Mutating a Small Binder Against an Amycolatopsis Carrier Domain

The target, a carrier domain-containing protein from Amycolatopsis: MGQNPSMAADGSEYVDEIKALVCETFDVDPDTIDENTPFAEMGVDSRRRVRLLATVEVEFGIDIDLDELDRLVDIRGAATVLAEAVESGAKPRKRGLPGFLRRNRLS

The starting minibinder, 86 residues long: QPPPLYEYEVDLYIYEGGEVIFREGTATLPPPSANAPITIKLDDGEIISLNKDYRYKRKDNVIKLTQEVEGKTYTFYLVLVKELVQ

Predicted structure:
């Protein structure tokens, strides 16, 4: 069942992975939603969309422009944003990815 | 004389250990603060300080902070939840 919807190349192949990520991150039963269910109906408000943006960046090792936040309104929107970021030539990442970012700590 | 600082309750998203860690705390931001030092006091008492070499981008109530240290990139997201008024 690995078919891509008719939205050719612009996010369809990431929908399943984004759905899994969203449902895990926000404790949502995947059988109760689809790719067009608005995040607002899933208890994912504008604040939690920031968590989603960060989670997608970490999971895929890619930098996503903060301006894309307005497009993270459902699973398809998030998958499309991700696909566009990948297509534009993955942002350069320093060594250490998926290495860990260290917080600045001074003691 | 030092300028007044804006203090906010914030949600903070930090990349740590390959995961996104959610924290809550208070951020003190001088305006306008593209390159000003930023201090975040977490509710558990931990302090995160960003000094030189950070980048700042803001969209509405969301701030993305990126800092390179020894060739590694650190990213923090702040969501300004509530301005704390003196």
């Amino acid at each position: 069942m690995g078919q891509n919807p008719s939205m050719a190349a612009d996010g369809s192949e990431y929908v399943d992975e984004i759905k899994a990520l969203v449902c895990e991150t926000f404790d949502v039963d995947p059988d109760t939603i689809d790719e067009n269910t608005p995040f607002a109906e899933m208890g994912v408000d504008s604040r939690r969309r920031v968590r989603l943006l960060a989670t997608v960046e970490v999971e895929f090792g890619i930098d996503i422009d903060l301006d894309e936040l307005d497009r993270l309104v459902d699973i398809r929107g998030a998958a499309t944003v991700l696909a566009e970021a990948v297509e534009s030539g993955a942002k350069p990442r320093k060594r250490g990815l998926p290495g860990f970012l260290r917080r600045n700590r001074l003691s | 004389q030092p300028p007044p600082l804006y203090e906010y309750e914030v949600d903070l998203y930090i990349y740590e250990g390959g995961e996104v860690i959610f924290r809550e705390g208070t951020a003190t931001l001088p305006p306008p603060s593209a390159n000003a030092p930023i201090t975040i006091k977490l509710d558990d008492g931990e302090i995160i300080s960003l000094n030189k070499d950070y980048r700042y981008k803001r969209k509405d109530n969301v701030i993305k902070l990126t800092q390179e240290v020894e060739g590694k990139t650190y990213t923090f997201y702040l969501v300004l939840v509530k301005e704390l008024v003196q």

The site on the target had a greasy centre, made of Val50, Leu53, Ala54, Val58, Leu66 and Leu69, and a charged rim. Arg47 and Arg51 made one part of that rim positive, while Glu57, Asp63, Asp65, Asp67 and Asp70 made another part negative. Most of these residues lay in helices, with Asp63 and Asp65 in a connecting loop. Nothing here was measured: the structures came from a prediction model, and every effect on binding is at best that model's educated guess.

The binder met this surface with its beta strands. Its Tyr13, Tyr15, Val20, Val62, Tyr77 and Val79 covered the centre. At the rim, binder Asp11 paired with target Arg47, and binder Lys57, Lys59 and Lys64 reached the acidic residues. This design was the first baseline, and each mutant was made from, and compared with, the baseline of the moment.

The first mutant was Tyr15→Phe/Lys57→Asn/Lys64→Asn, and predicted binding was far weaker. Binder Tyr15, on the first strand, had rested on target Ala54 and Val58 and hydrogen-bonded to Glu57. Binder Lys57 had formed salt bridges with target Asp65 and Asp67, and binder Lys64 with target Glu57 and Asp63. Phenylalanine has no hydroxyl and asparagine has no charge, so all three mutations took away partners for the acidic rim. That combined loss is a plausible cause, but the model could not place this mutant reliably, and there were no new contacts to inspect.

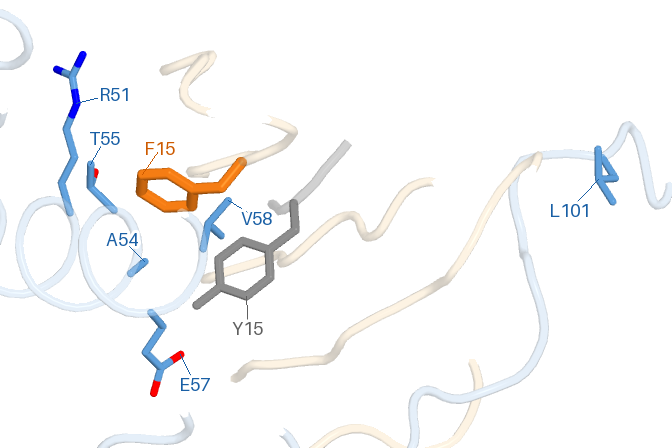
Tyr15→Phe near target Ala54, Glu57 and Val58, with the old side chain in gray, the new one in orange and target residues in blue. Here and below, any dashes link polar atoms that lie close in one sampled model; some don't hold up in repeat predictions, and the text doesn't count them.

With Glu16→Asp/Glu70→Asp, predicted binding was essentially unchanged. Each mutation shortened an acidic side chain that had no consistent contact with the target. The binder shifted, its Asp16 settled against Leu97 in the target's C-terminal stretch, and its Tyr15 picked up packing against target Glu57. These additions brought no evident benefit, and the baseline stayed.

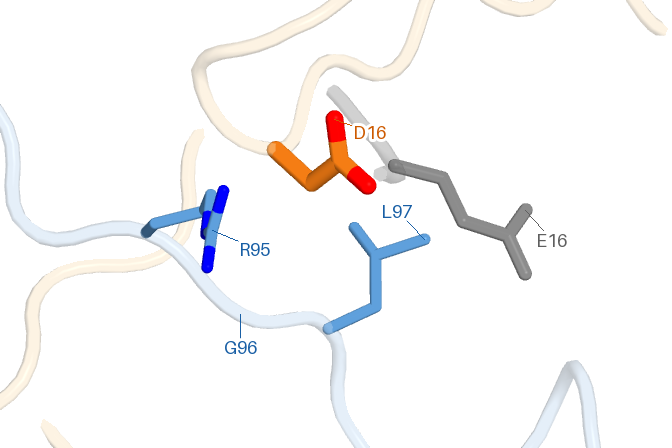
Glu16→Asp beside target Arg95, Gly96 and Leu97, with the old binder overlaid on the new pose.

Phe22→Glu, on the second strand, gave a predicted gain. The phenylalanine had made no lasting contact, whereas the glutamate just reached target Arg47 and Arg51. Elsewhere, binder Tyr74 gained packing on target Phe100, and binder Val62 lost contact with target Leu69. The likely lesson is that opposite charges attract even without tight packing, so an acid suited this spot better than an idle ring. This mutant became the baseline.

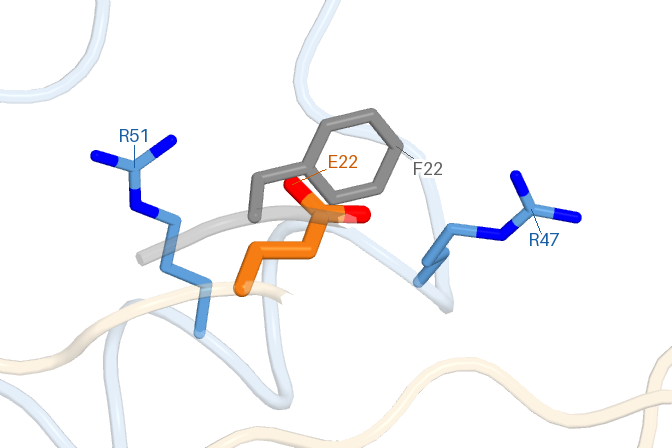
Phe22→Glu with target Arg47 and Arg51.

Next came Tyr13→Gln/Ile47→Leu/Lys64→His, for which predicted binding was reduced. On the first strand, binder Gln13 kept the tyrosine's contact with target Arg51 but not with Val50. Binder Leu47 only grazed target Leu106, where the isoleucine had packed. On the sixth strand, His64 lost the lysine's salt bridges to target Glu57 and Asp63 and its hydrogen bond to the backbone of Ile64, and scarcely reached Leu66. Histidine is shorter and mostly uncharged, which makes it a reasonable suspect, although it was not tested alone. The mutant was dropped.

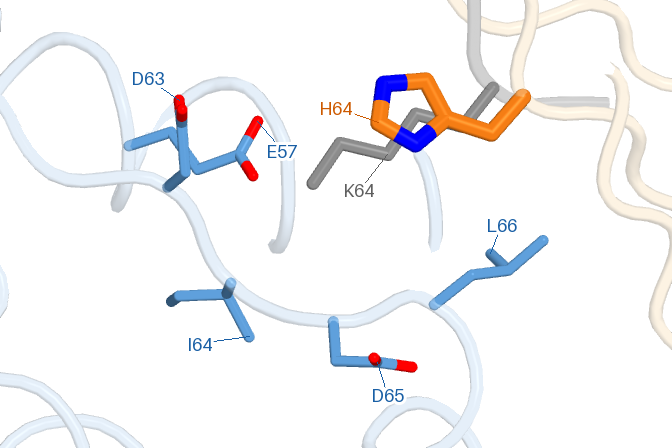
Lys64→His with target Glu57, Asp63, Ile64, Asp65 and Leu66.

Pro31→Asp made no real difference to predicted binding. This binder loop position had no regular contact with the target as either residue. Binder Tyr74 lost its packing on target Phe100, which suggests that this contact had mattered little. The baseline was kept.

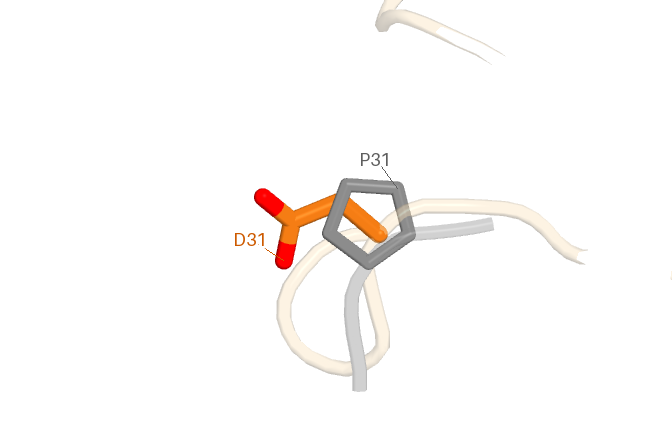
Pro31→Asp, with no target residue near enough to be drawn.

For Pro4→Thr/Asn35→Arg/Tyr56→Met, the predicted effect was positive. Binder positions 4 and 35 were in loops and position 56 was on the fifth strand, and none held a contact with the target before or after. Binder Val62 did regain its packing on target Leu69, so the mutations may have subtly adjusted how the strands sat. The contacts offered no firmer explanation. All three mutations were carried into the new baseline.

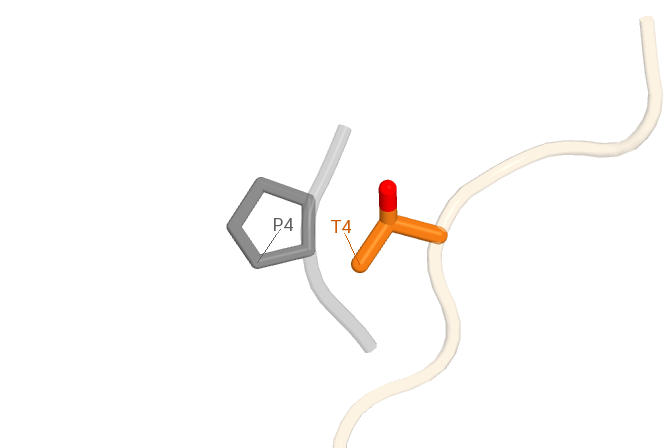
Pro4→Thr, with the old binder overlaid on the new pose and no target residue within drawing range.

Asp44→Thr/Lys59→Ala produced a predicted loss. Binder Lys59, on the fifth strand, had done two jobs: its long carbon chain lay along target Leu66, Asp67 and Leu69, and its charged tip paired with Asp70. Alanine kept only the Leu66 contact. In a binder loop, Thr44 gave up the aspartate's salt bridge to target Arg105. The pose moved as well, and binder Tyr74 came off target Pro98. Either missing charge could have contributed, and neither mutation was retained.

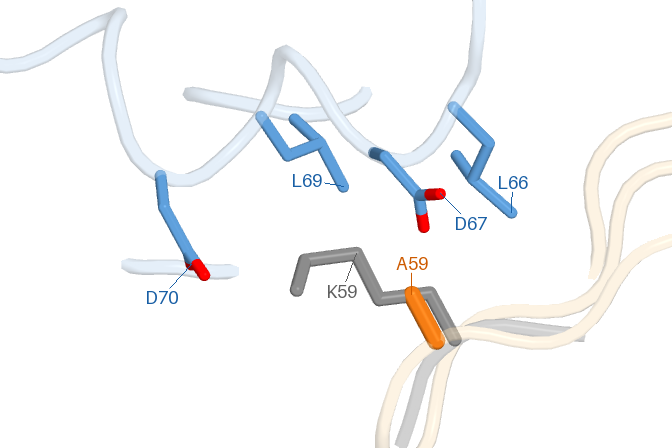
Lys59→Ala with target Leu66, Asp67, Leu69 and Asp70.

After Tyr13→Ala/Gly18→Ile/Phe76→Thr, predicted binding stayed about level. Binder Tyr13 had packed against target Arg47, Val50 and Arg51, while the alanine merely brushed Ala54. Binder Ile18, like the glycine, hardly reached target Val58, and binder Thr76 lost a faint contact with target Leu97. Binder Glu22 now packed on target Arg51, perhaps making up for the missing ring. So Tyr13 looked dispensable, at least in this combination, despite its place in the interface. The baseline did not change.

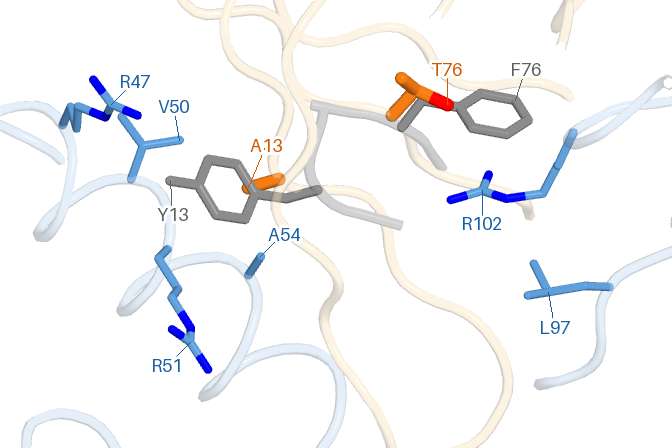
Tyr13→Ala and Phe76→Thr, with target residues including Arg47, Val50, Arg51 and Leu97.

Predicted binding was weaker for Asp11→Tyr/Ile47→Tyr/Val62→Phe. On the first strand, binder Tyr11 traded a salt bridge with target Arg47 for a hydrogen bond and packed on Arg51. Binder Tyr47 lost light contacts with target Leu101 and Asn104. On the sixth strand, Phe62 still touched target Val50 and Leu69, but reached Ser46 in place of Leu66. The binder shifted: its Glu9 paired with target Arg47, its Tyr13 slid from target Val50 and Arg51 to Ala54, and its Tyr15 left target Ala54. The added bulk may have disturbed the fit over the centre, and the mutant was set aside.

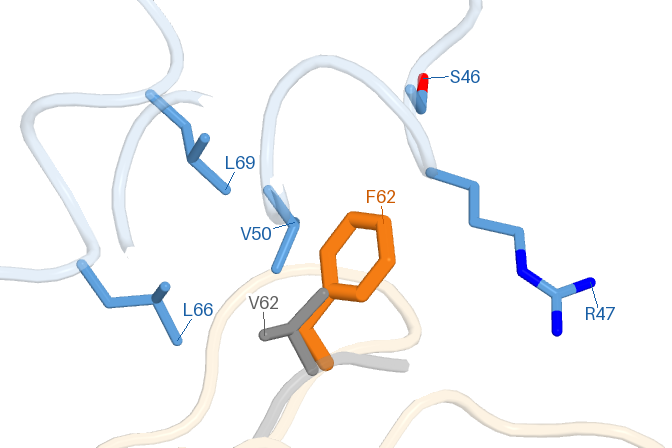
Val62→Phe with target Ser46, Arg47, Val50, Leu66 and Leu69.

Gly45→Asp/Glu46→Ile/Val62→Leu gave a large predicted loss. Binder positions 45 and 46, on the fourth strand, only skimmed the target's C-terminal end in either form. Binder Leu62 kept target Val50 and Leu66 but lost Leu69. That alone hardly explains so large a drop, since the same contact had vanished in the Phe22→Glu mutant. Valine may suit this strand better than larger residues, or replacing Gly45 may have strained the binder, since glycine allows backbone angles that other residues resist. The baseline stood.

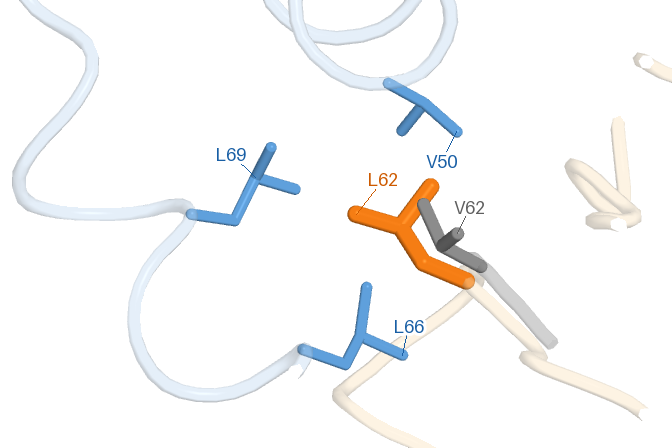
Val62→Leu with target Val50, Leu66 and Leu69.

With Glu22→Lys/Lys59→Glu/Tyr74→Phe, predicted binding was sharply reduced. In the baseline, binder Glu22 by now formed salt bridges with target Arg47 and Arg51, and the lysine instead put a positive charge beside Arg47. Binder Glu59 mirrored this, losing the bridge to target Asp70 and sitting close to Asp67. Binder Phe74 packed on target Gly96, Leu97 and Pro98 just as the tyrosine had. Elsewhere, binder Tyr13 gained a hydrogen bond to the backbone of target Arg47, but binder Asp11 stopped packing on that residue, and binder Tyr15 lost its packing on target Ala54 and its hydrogen bond to Glu57. Turning attraction into repulsion on both parts of the rim was the most likely cause, and the mutant was discarded.

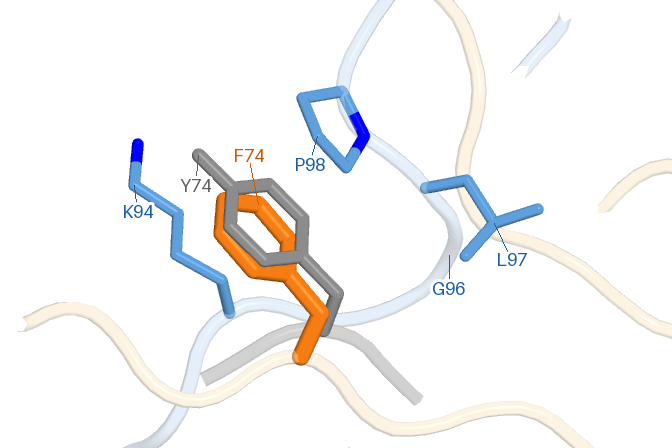
Tyr74→Phe with target Lys94, Gly96, Leu97 and Pro98.

The predicted effect of Arg58→Ile/Lys59→Arg was negative. Binder position 58 only brushed target Leu66 with either side chain. Binder Arg59 kept the salt bridge to target Asp70 and added one to Asp67, but neither it nor binder Val62 packed on target Leu69 any longer. An extra salt bridge was therefore no guarantee of a gain. Lysine may cover this greasy edge better, or the loss may have come from removing the binder's positive charge at 58. Neither mutation went forward.

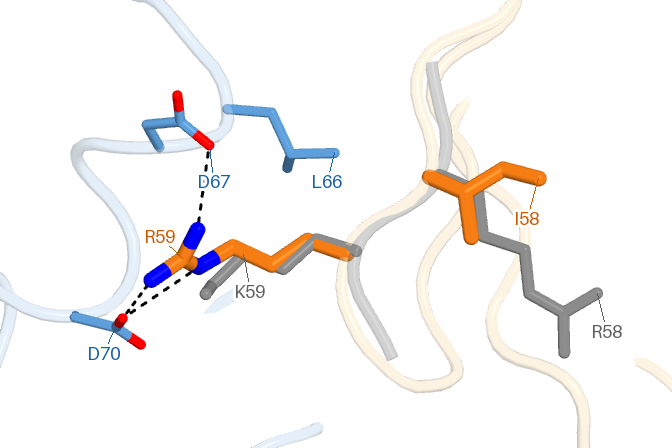
Lys59→Arg and Arg58→Ile with target Leu66, Asp67 and Asp70, the old binder overlaid on the new pose.

For Tyr15→Arg/Ala34→Gln, predicted binding was improved. Binder Tyr15 had packed on target Ala54, Val58 and Arg95 and hydrogen-bonded to Glu57. The arginine lay against target Glu57 and Val58 and formed salt bridges with Glu57 and Asp63, though it also approached the like charge of Arg93. As the pose shifted, binder Lys64 let go of target Asp63 and the Ile64 backbone, and binder Tyr74 left target Pro98. Binder Gln34, in a loop, made no lasting contact. Arg15 is thus the more plausible contributor, offering a carbon chain to the centre and a charge to the rim, but it was not isolated. The pair entered the baseline.

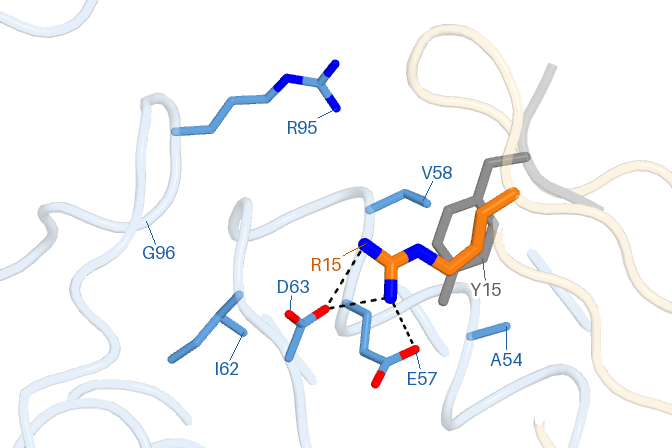
Tyr15→Arg with target residues including Ala54, Glu57, Val58 and Asp63.

Ser33→Asn left predicted binding much where it was. Neither residue engaged the target from this binder loop. The pose moved and binder Tyr13 gained a hydrogen bond to target Arg47, to no apparent advantage, so the baseline remained.

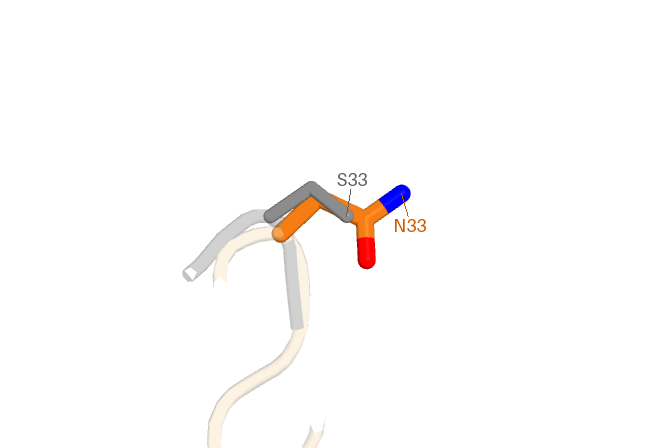
Ser33→Asn, too far from the target for any of its residues to be drawn.

Tyr13→Phe/Gln67→Phe was neutral for predicted binding. Binder Phe13 lost the hydrogen bond to the backbone of target Arg47 but packed on Arg47, Val50 and Arg51. Binder position 67, on the sixth strand, stayed out of the interface. In the shifted pose, binder Tyr77 also reached target Leu53. As with the earlier alanine, the result suggested that the hydroxyl at 13 was optional. The mutations were not adopted.

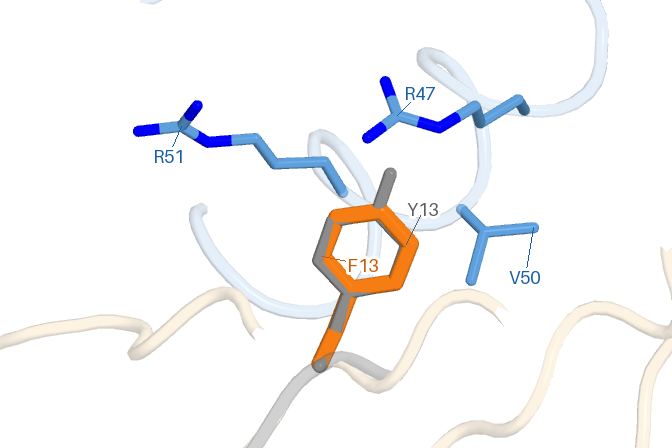
Tyr13→Phe with target Arg47, Val50 and Arg51, the old binder overlaid on the new pose.

With Glu24→Arg, predicted binding was again about the same. Binder Glu24, on the second strand, had been just within reach of target Arg47, and in the shifted pose the arginine had no consistent contact. Position 24 was probably too peripheral for a charge reversal to matter, and the baseline was retained.

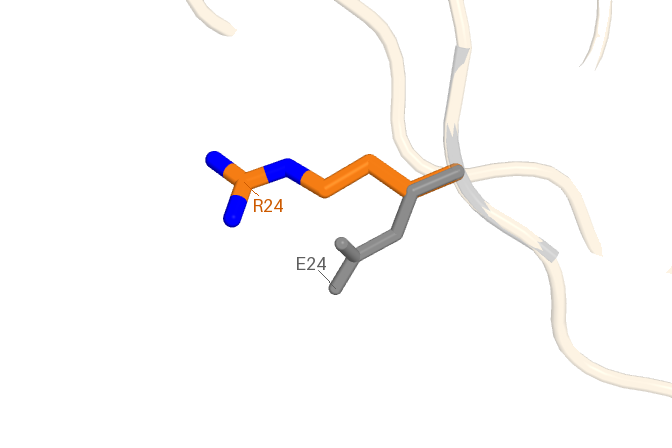
Glu24→Arg, with the old binder overlaid on the new pose and no target residue close enough to show.

The best design overall was therefore the Tyr15→Arg/Ala34→Gln mutant, which also carried Phe22→Glu and Pro4→Thr/Asn35→Arg/Tyr56→Met. Its predicted binding was far stronger than that of the starting design, and its interface was modelled with confidence.

The final sequence: QPPTLYEYEVDLYIREGGEVIEREGTATLPPPSQRAPITIKLDDGEIISLNKDYRMKRKDNVIKLTQEVEGKTYTFYLVLVKELVQ

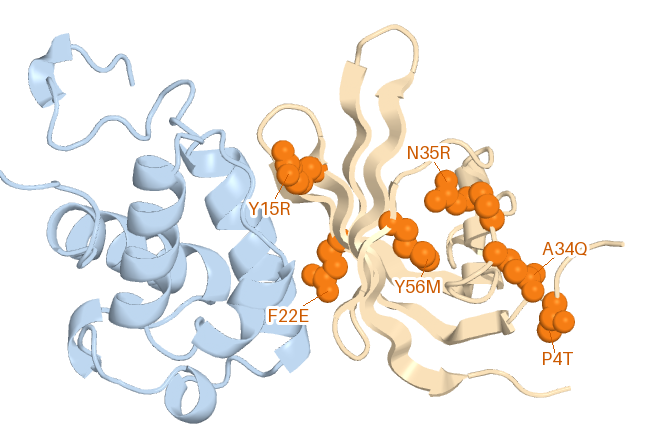
The whole final complex, with the target in pale blue, the binder in pale orange and the side chains that differ from the start as orange spheres.

So what does this target want? The predictions favor a hydrophobic centre with matching charges on either side. Binder Val20, Val62, Tyr77 and Val79 together covered target Val50, Ala54, Val58, Leu66 and Leu69, with Tyr77 also hydrogen-bonding to Glu57. Of these, only position 62 was varied, and valine remained the favored choice. Facing target Arg47 and Arg51, the predictions favor acids at binder positions 11 and 22, with the clearest evidence for Glu22. Facing the target's acidic rim, they favor long positive side chains on the binder: Arg15 for Glu57 and Asp63, Lys64 for Glu57, Lys57 for Asp65 and Asp67, and Lys59 for Asp70. Binder position 13 tolerated phenylalanine or alanine in the combinations tried, and extra contacts with the target's C-terminal stretch brought no consistent benefit.

The predictions argue against reversing the charges at binder positions 22 and 59, replacing the interface lysines with short or neutral residues, and enlarging position 62. Those warnings all came from mutants with several mutations, so they are firmer as a pattern than for any one residue.